The target is a bacterial Mth938-like domain-containing protein.

Target sequence: MIPRIEDYSFGRIVISGKTYTSDVKIILDRIVPNWWRREGHYLHPEDIEDILASEAEVLVVGTGAYGVMKIDPAVKEACAQRGMRLEAYKTAEAVKRFNALAEAGEKVAGAFHLTC

Starting minibinder sequence: QFLSPRNRKRFRELAELLGGKEKELREVIRGLARAVGRSYDEAAQIFANSVFPPGASLEQRRRRGREYLRFLKELFKDDPRQQRRIEALERALQ

Here is the predicted structure of the unmutated complex.
Amino acid sequence: MIPRIEDYSFGRIVISGKTYTSDVKIILDRIVPNWWRREGHYLHPEDIEDILASEAEVLVVGTGAYGVMKIDPAVKEACAQRGMRLEAYKTAEAVKRFNALAEAGEKVAGAFHLTC
Amino acid sequence: QFLSPRNRKRFRELAELLGGKEKELREVIRGLARAVGRSYDEAAQIFANSVFPPGASLEQRRRRGREYLRFLKELFKDDPRQQRRIEALERALQ
Repeated sequence: MIPRIEDYSFGRIVISGKTYTSDVKIILDRIVPNWWRREGHYLHPEDIEDILASEAEVLVVGTGAYGVMKIDPAVKEACAQRGMRLEAYKTAEAVKRFNALAEAGEKVAGAFHLTC
Repeated sequence: QFLSPRNRKRFRELAELLGGKEKELREVIRGLARAVGRSYDEAAQIFANSVFPPGASLEQRRRRGREYLRFLKELFKDDPRQQRRIEALERALQ
């Protein structure tokens, strides 16, 4: 069962009753805490190799409360090569989208930058 | 403003990276806390976590520090005092 995100605010996310204060990924039924990237505000394919290797069919990226995180065009290509759709939003919107996809029964993964 | 023992250590690490400019760093963290609705302690932790992921090299810390200060300059675009403090931190980082 894909976990649901219960709350999000700057620097804080609550998933299945547990609070996380560092960036986090949700990969189908797994929560991967303490996610960091080679470049803090620039997403590369290597930062999501575990998602790319998963059975997820859609990846929702939260780019931060202020949308500061940029996404390397190579990420979209890597997703497409795996039959995975990429969607990106500021994190408050990404959370809502992730929950909606999970509730609809989609095989969704999420990668969430929690601060800027 | 209260800092937990862990975040007091994190604050000192940030200050060292930023040329020892503790007064400027304090005021910038206070501003961040107010802007995002967090305690001073939480804002210090957020700043430190962005700059010092586990295993970060000195070069990675400097790059992350510059990126975070750039974000703060935009966040405080209409605050001339914060602009001056952030600019001082940027100069000290280089």

However plausible they seem, all structures and binding effects here are computed, not measured.

How does A35Y fare? It puts a large aromatic side chain in helix 2 of the starting binder, which has no reliably modelled position on the target and so no contacts to assign to A35.

Result: The candidate ranks worse, and the starting design remains the current lead. The binder's placement is still uncertain, so no contact explains the decline.

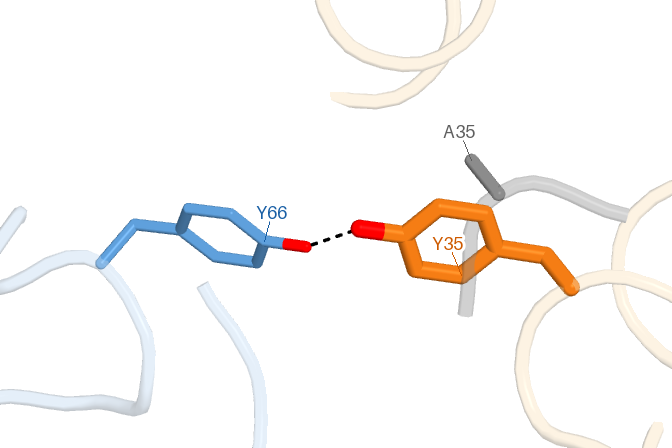
Binder replacement A35Y beside target Y66, with the old side chain gray, the new one orange and the target residue blue. Here and below, any dashes link polar atoms that lie close in one sampled model; the text counts only contacts that most of the models share.

What follows from S50A, which removes a hydroxyl from binder helix 3 at a position whose partners are unknown?

Result: The replacement is predicted to be neutral and is not kept. A50 makes no lasting contact with the target, which suggests that this position contributes little directly.

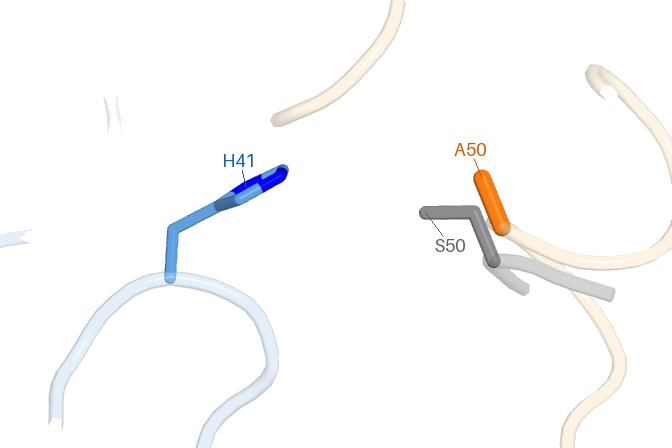
Binder replacement S50A, shown with target H41.

What does reversing a charge with R38E do? R38 lies in a binder loop, and its contacts cannot be assigned.

Result: This candidate underperforms in silico. It settles into no dependable binding arrangement, leaving the role of the negative charge unclear.

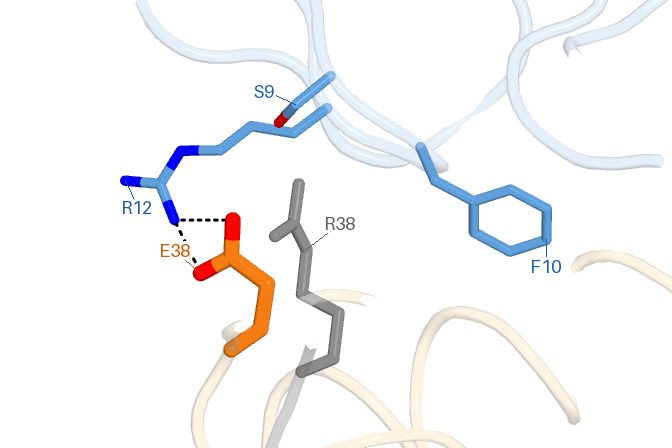
Binder replacement R38E with target S9, F10 and R12.

How does L75I compare with the current lead? It moves a side-chain branch closer to the backbone in binder helix 4, where the partners of L75 are undetermined.

Result: The change is computed to be unfavorable. There is no trustworthy complex to interpret, although isoleucine's lower preference for helices could play a part.

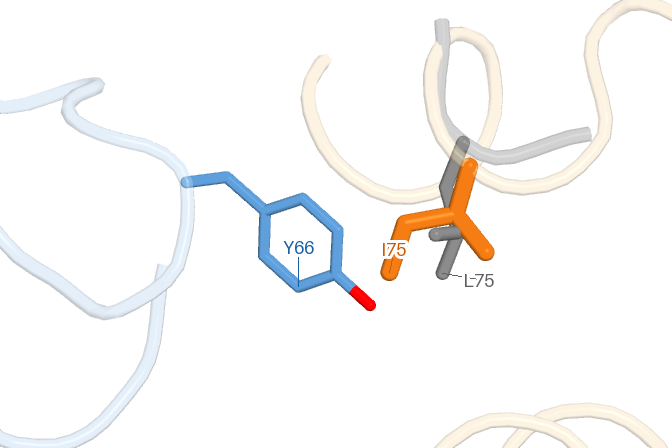
Binder replacement L75I, shown with target Y66.

What happens when R64I and F71Y are combined in binder helix 4? One removes a charge and the other adds a hydroxyl, both at positions without established contacts.

Result: Together they are predicted to diminish binding. The docking remains uncertain, and neither replacement can be singled out as the cause.

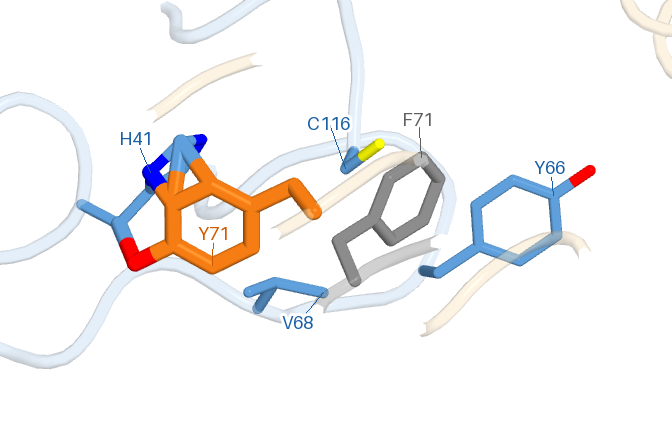
Binder replacement F71Y among target H41, Y66, V68 and C116.

What is the effect of R38W, which trades the binder's loop arginine, still without known partners, for a broad aromatic ring?

Result: It ranks worse than the starting design. As with glutamate here, the binder cannot be placed with confidence, so contacts offer no explanation.

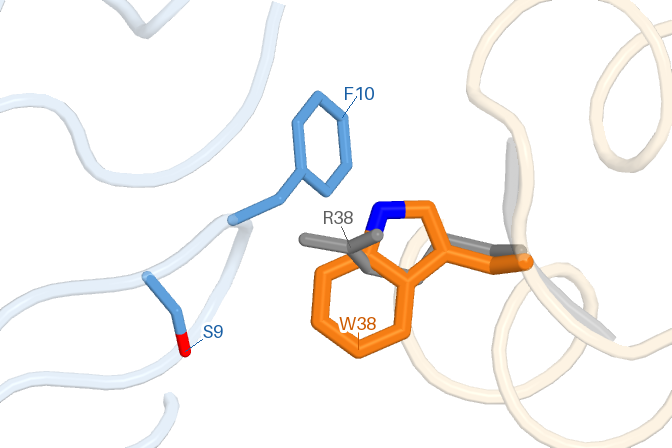
Binder replacement R38W with target S9 and F10, the old binder superposed on the new pose.

How does the binder respond to P53A? This swaps a rigid loop proline, whose contacts are undefined, for a small and less constrained residue.

Result: The replacement is predicted to boost binding, and the candidate becomes the current lead. The binder now has a defined position, with A53 resting against target W36. Releasing the proline's backbone restriction may let the loop fit against that ring.

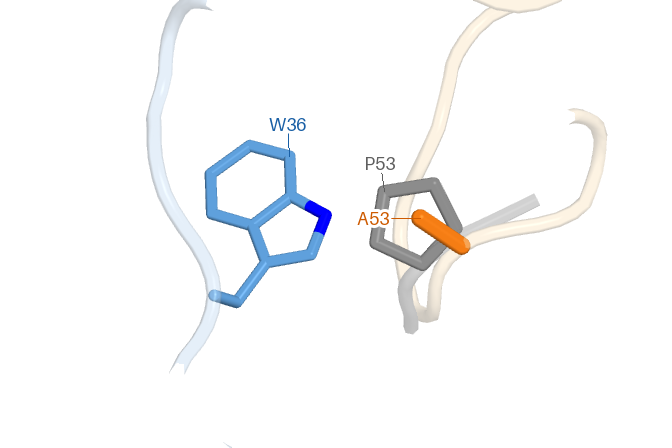
Binder replacement P53A beside target W36.

What comes of pairing P54W with L75T? In the current lead, binder loop residue P54 lies against target W36, while L75 in helix 4 touches target Y66.

Result: The pair is computed to be strongly unfavorable and is dropped. The binder loses its defined placement. Tryptophan may crowd the loop, or the small, polar threonine may cover target Y66 poorly, but the two effects cannot be separated.

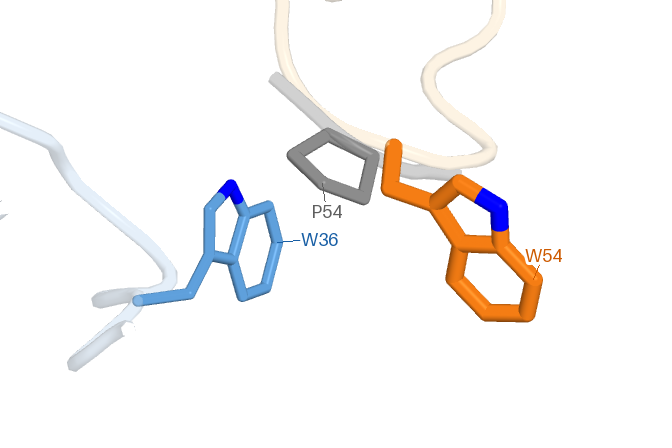
Binder replacement P54W with target W36, the candidate overlaid on the earlier design's pose.

Where does N49H rank? It introduces an imidazole ring into binder helix 3, where N49 has no persistent contact with the target.

Result: It ranks better and joins P53A in the current lead. H49 hydrogen-bonds to target S22 and nestles against both S22 and W36. Histidine probably suits this spot because it offers a polar partner for the serine and a flat face for the tryptophan.

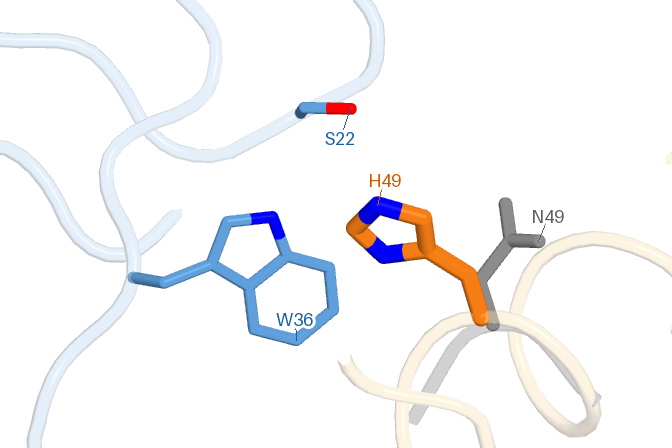
Binder replacement N49H with target S22 and W36.

What does E74Q do? It removes a negative charge from binder helix 4, at a residue that does not consistently touch the target.

Result: The ranking is essentially unchanged, and the current lead stands. Q74 also lacks a regular partner on the target, which may be why the charge matters so little.

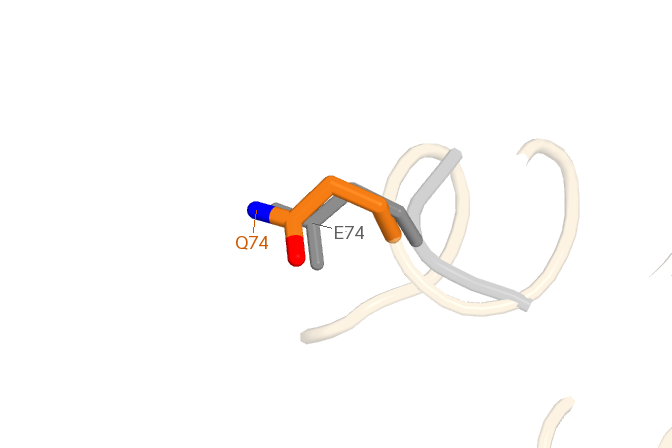
Binder replacement E74Q, with no target residue near enough to draw.

How does R64M perform? In binder helix 4, R64 lies along target W36 and hydrogen-bonds to the backbone of target R37.

Result: The candidate underperforms in silico by a wide margin. M64 touches target E39 instead. Elsewhere, binder V36, Y68 and F71 gain contacts with target Y66, H41 and V68, respectively, but binder R38 loses its hold on target S9 and R12, and H49 stops leaning on target S22. Methionine cannot donate arginine's hydrogen bond, and losing that tether may shift the whole interface.

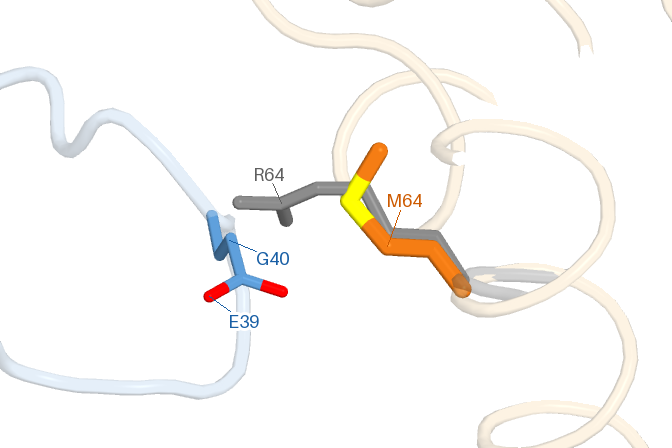
Binder replacement R64M near target E39 and G40, the old binder superposed on the new pose.

What happens with R38K and E74Q together? Binder R38 hydrogen-bonds to target S9 and the F10 backbone and lies against the positively charged target R12. Binder E74 has no stable contact.

Result: The combination is predicted to be beneficial, and both replacements are carried forward. K38 keeps the hydrogen bonds and rests on target F10 instead of R12, while Q74 remains unengaged. Because E74Q alone is neutral, R38K is the likely source of the gain, perhaps by easing repulsion between like charges.

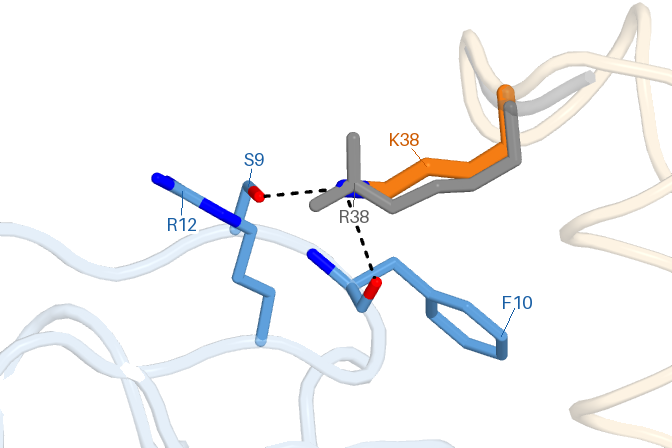
Binder replacement R38K alongside target S9, F10 and R12.

How do V36F and Y68W fare as a pair? Both enlarge binder side chains: V36 in helix 2 touches target F10, and Y68 in helix 4 touches target C116.

Result: The candidate ranks worse and is set aside. F36 reaches target F10 and Y66, and W68 reaches target F10, T115 and C116. Binder Q45, Q60 and E67 pick up contacts with target T21, W36 and H41, respectively. However, binder K38 no longer rests on target F10, and binder H49 and P54 leave target W36. The added bulk may reseat the binder at a cost the new contacts do not repay.

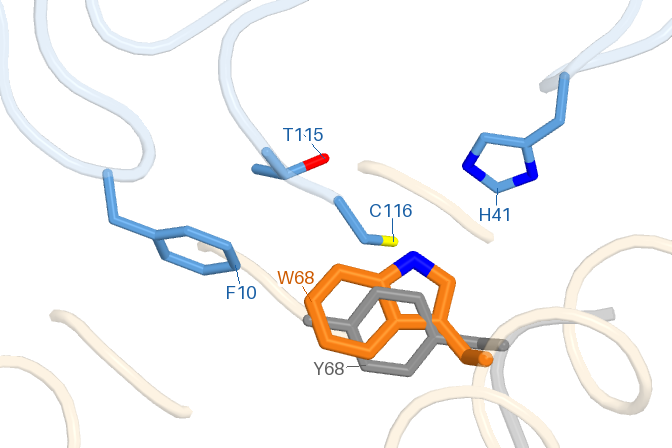
Binder replacement Y68W among target F10, H41, T115 and C116.

What is the effect of K9R, an exchange of positive side chains in binder helix 1, where K9 has no regular target partner?

Result: It is predicted to be neutral and is not adopted. Binder R9 does not engage the target either, so a conservative change here probably leaves the interface undisturbed.

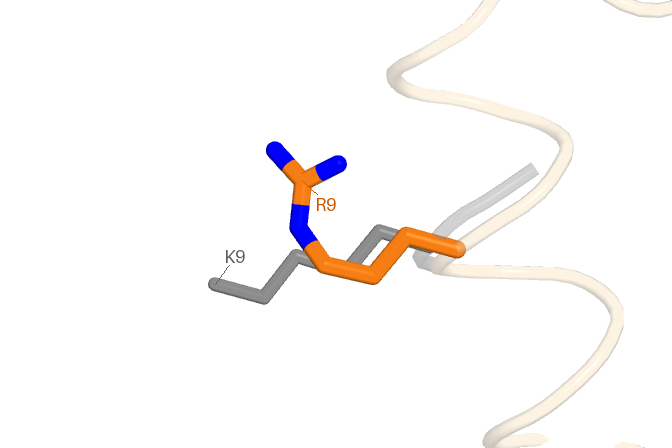
Binder replacement K9R, with no target residue close enough to show.

How does a candidate with P54Q and F71M compare? Binder loop residue P54 meets target W36, and F71 in helix 4 sits against target F10, Y66 and C116.

Result: These replacements are predicted to diminish binding sharply, and neither is kept. No reliable complex emerges. A looser loop, the loss of the aromatic ring, or both could be responsible.

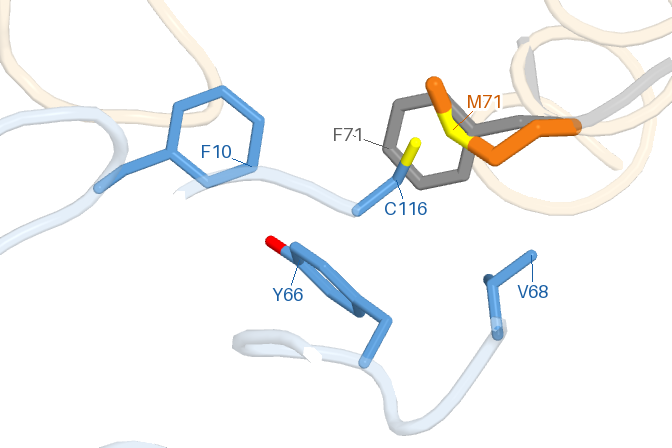
Binder replacement F71M with target F10, Y66, V68 and C116, the candidate overlaid on the earlier design's pose.

What do R64F and F71Y do in binder helix 4? R64 contacts target W36 and the R37 backbone, while F71 contacts target F10, Y66 and C116.

Result: The candidate ranks far worse, leaving the current lead in place. Its position on the target becomes uncertain. Phenylalanine cannot supply the hydrogen bond of R64, and tyrosine may force a hydroxyl into nonpolar surroundings, but neither explanation is tested alone.

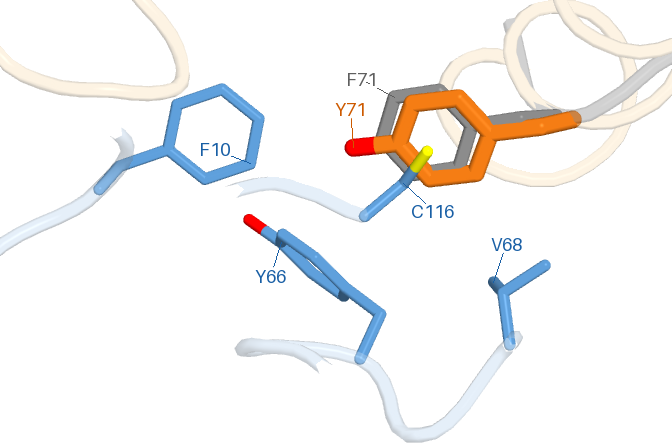
Binder replacement F71Y with target F10, Y66, V68 and C116, the candidate superposed on the earlier design's pose.

How does Y68W perform by itself? The binder's helix 4 tyrosine touches target C116.

Result: This candidate outperforms the current lead in silico and takes its place. W68 spans target F10, T115 and C116. Binder L32 also meets target F10, and binder E67 gains a hydrogen bond to target H41. The larger ring probably covers this patch more fully. Since the same replacement ranks worse when accompanied by V36F, the phenylalanine appears to be the liability in that pair.

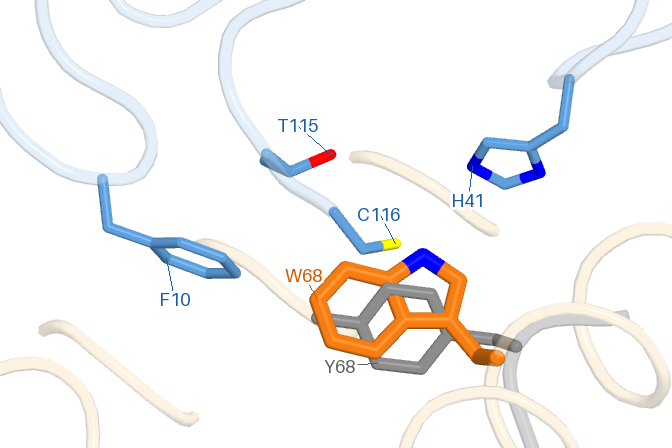
Binder replacement Y68W, shown with target F10, H41, T115 and C116.

What happens with F71M alone? It puts a flexible, nonpolar chain in place of the binder ring that contacts target F10, Y66 and C116.

Result: The replacement is predicted to be highly deleterious and is not retained. M71 touches target V68 and C116 but misses F10 and Y66, and binder I46 loses contact with target T115. Hydrophobicity alone seems insufficient here, probably because a flat ring fits better against the target's aromatic residues.

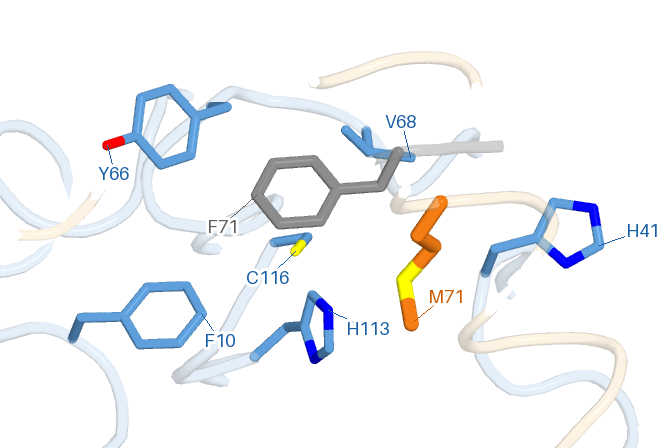
Binder replacement F71M amid target F10, H41, Y66, V68, H113 and C116.

Where does E67S combined with F71M rank? In binder helix 4, E67 lies against target H41 and hydrogen-bonds to it, while F71 meets target F10, Y66 and C116.

Result: The pair is computed to be very unfavorable, and the current lead stands. S67 hydrogen-bonds to target H41 and the backbone of G40 and H41, while M71 contacts target H41, V68, H113 and C116. Binder A35, R70 and Q74 gain contacts, but K38 loses its bond to the target F10 backbone, I46 leaves target T115, and W68 leaves target C116. F71M could account for the decline by itself, so the separate effect of E67S is unknown.

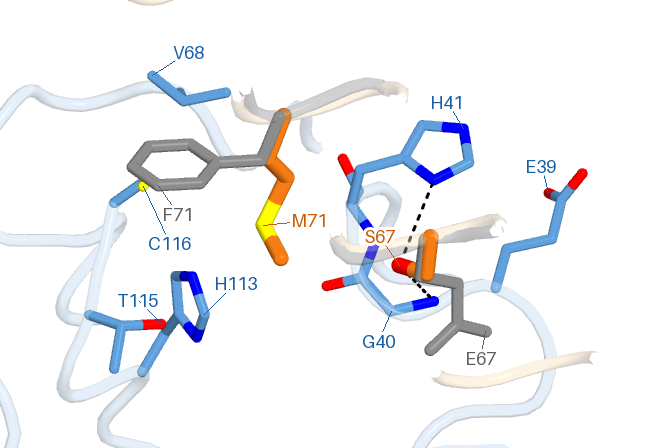
Binder replacements F71M and E67S with target residues including G40, H41, V68, H113 and C116, the old binder overlaid on the new pose.

The best design overall carries R38K, N49H, P53A, Y68W and E74Q. It ranks far better than the starting design, and its interface is predicted with confidence.

Final sequence: QFLSPRNRKRFRELAELLGGKEKELREVIRGLARAVGKSYDEAAQIFAHSVFAPGASLEQRRRRGREWLRFLKQLFKDDPRQQRRIEALERALQ

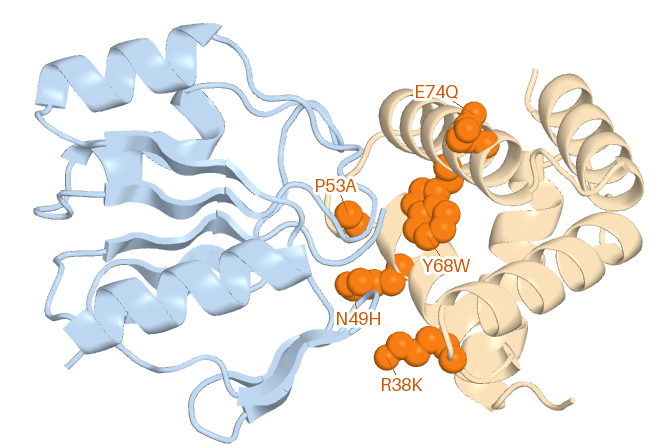
The whole final complex, with the target pale blue, the binder pale orange and side chains that differ from the start as orange spheres.

The predictions favor a binder that covers target F10, Y66, T115 and C116 with a closely fitted nonpolar surface. At its center are binder W68, whose broad ring spans target F10, T115 and C116, and binder F71, which meets target F10, Y66 and C116. Aliphatic binder residues surround them: L32, V36 and I46 all touch target F10, V36 and L75 touch target Y66, and I46 also reaches target T115.

Around this core, the favored design places polar partners. Binder K38 hydrogen-bonds to target S9 and the F10 backbone, binder H49 to target S22, and binder E67 to target H41. Beside target W36, alanine is preferred to proline at binder position 53. Arginine also appears worth keeping at binder position 64, where methionine ranks far worse, even though R64 is not among the final design's steady contacts.

The predictions disfavor methionine at binder position 71 and phenylalanine at 36 alongside W68. They also suggest caution with tyrosine at 71 and with replacing P54, although those changes are tested only in pairs. The conservative replacements at noncontacting positions 9 and 74 make little difference. Added contacts are no guarantee of better predicted binding, and they seem to help most when the existing aromatic packing and hydrogen bonds stay in place.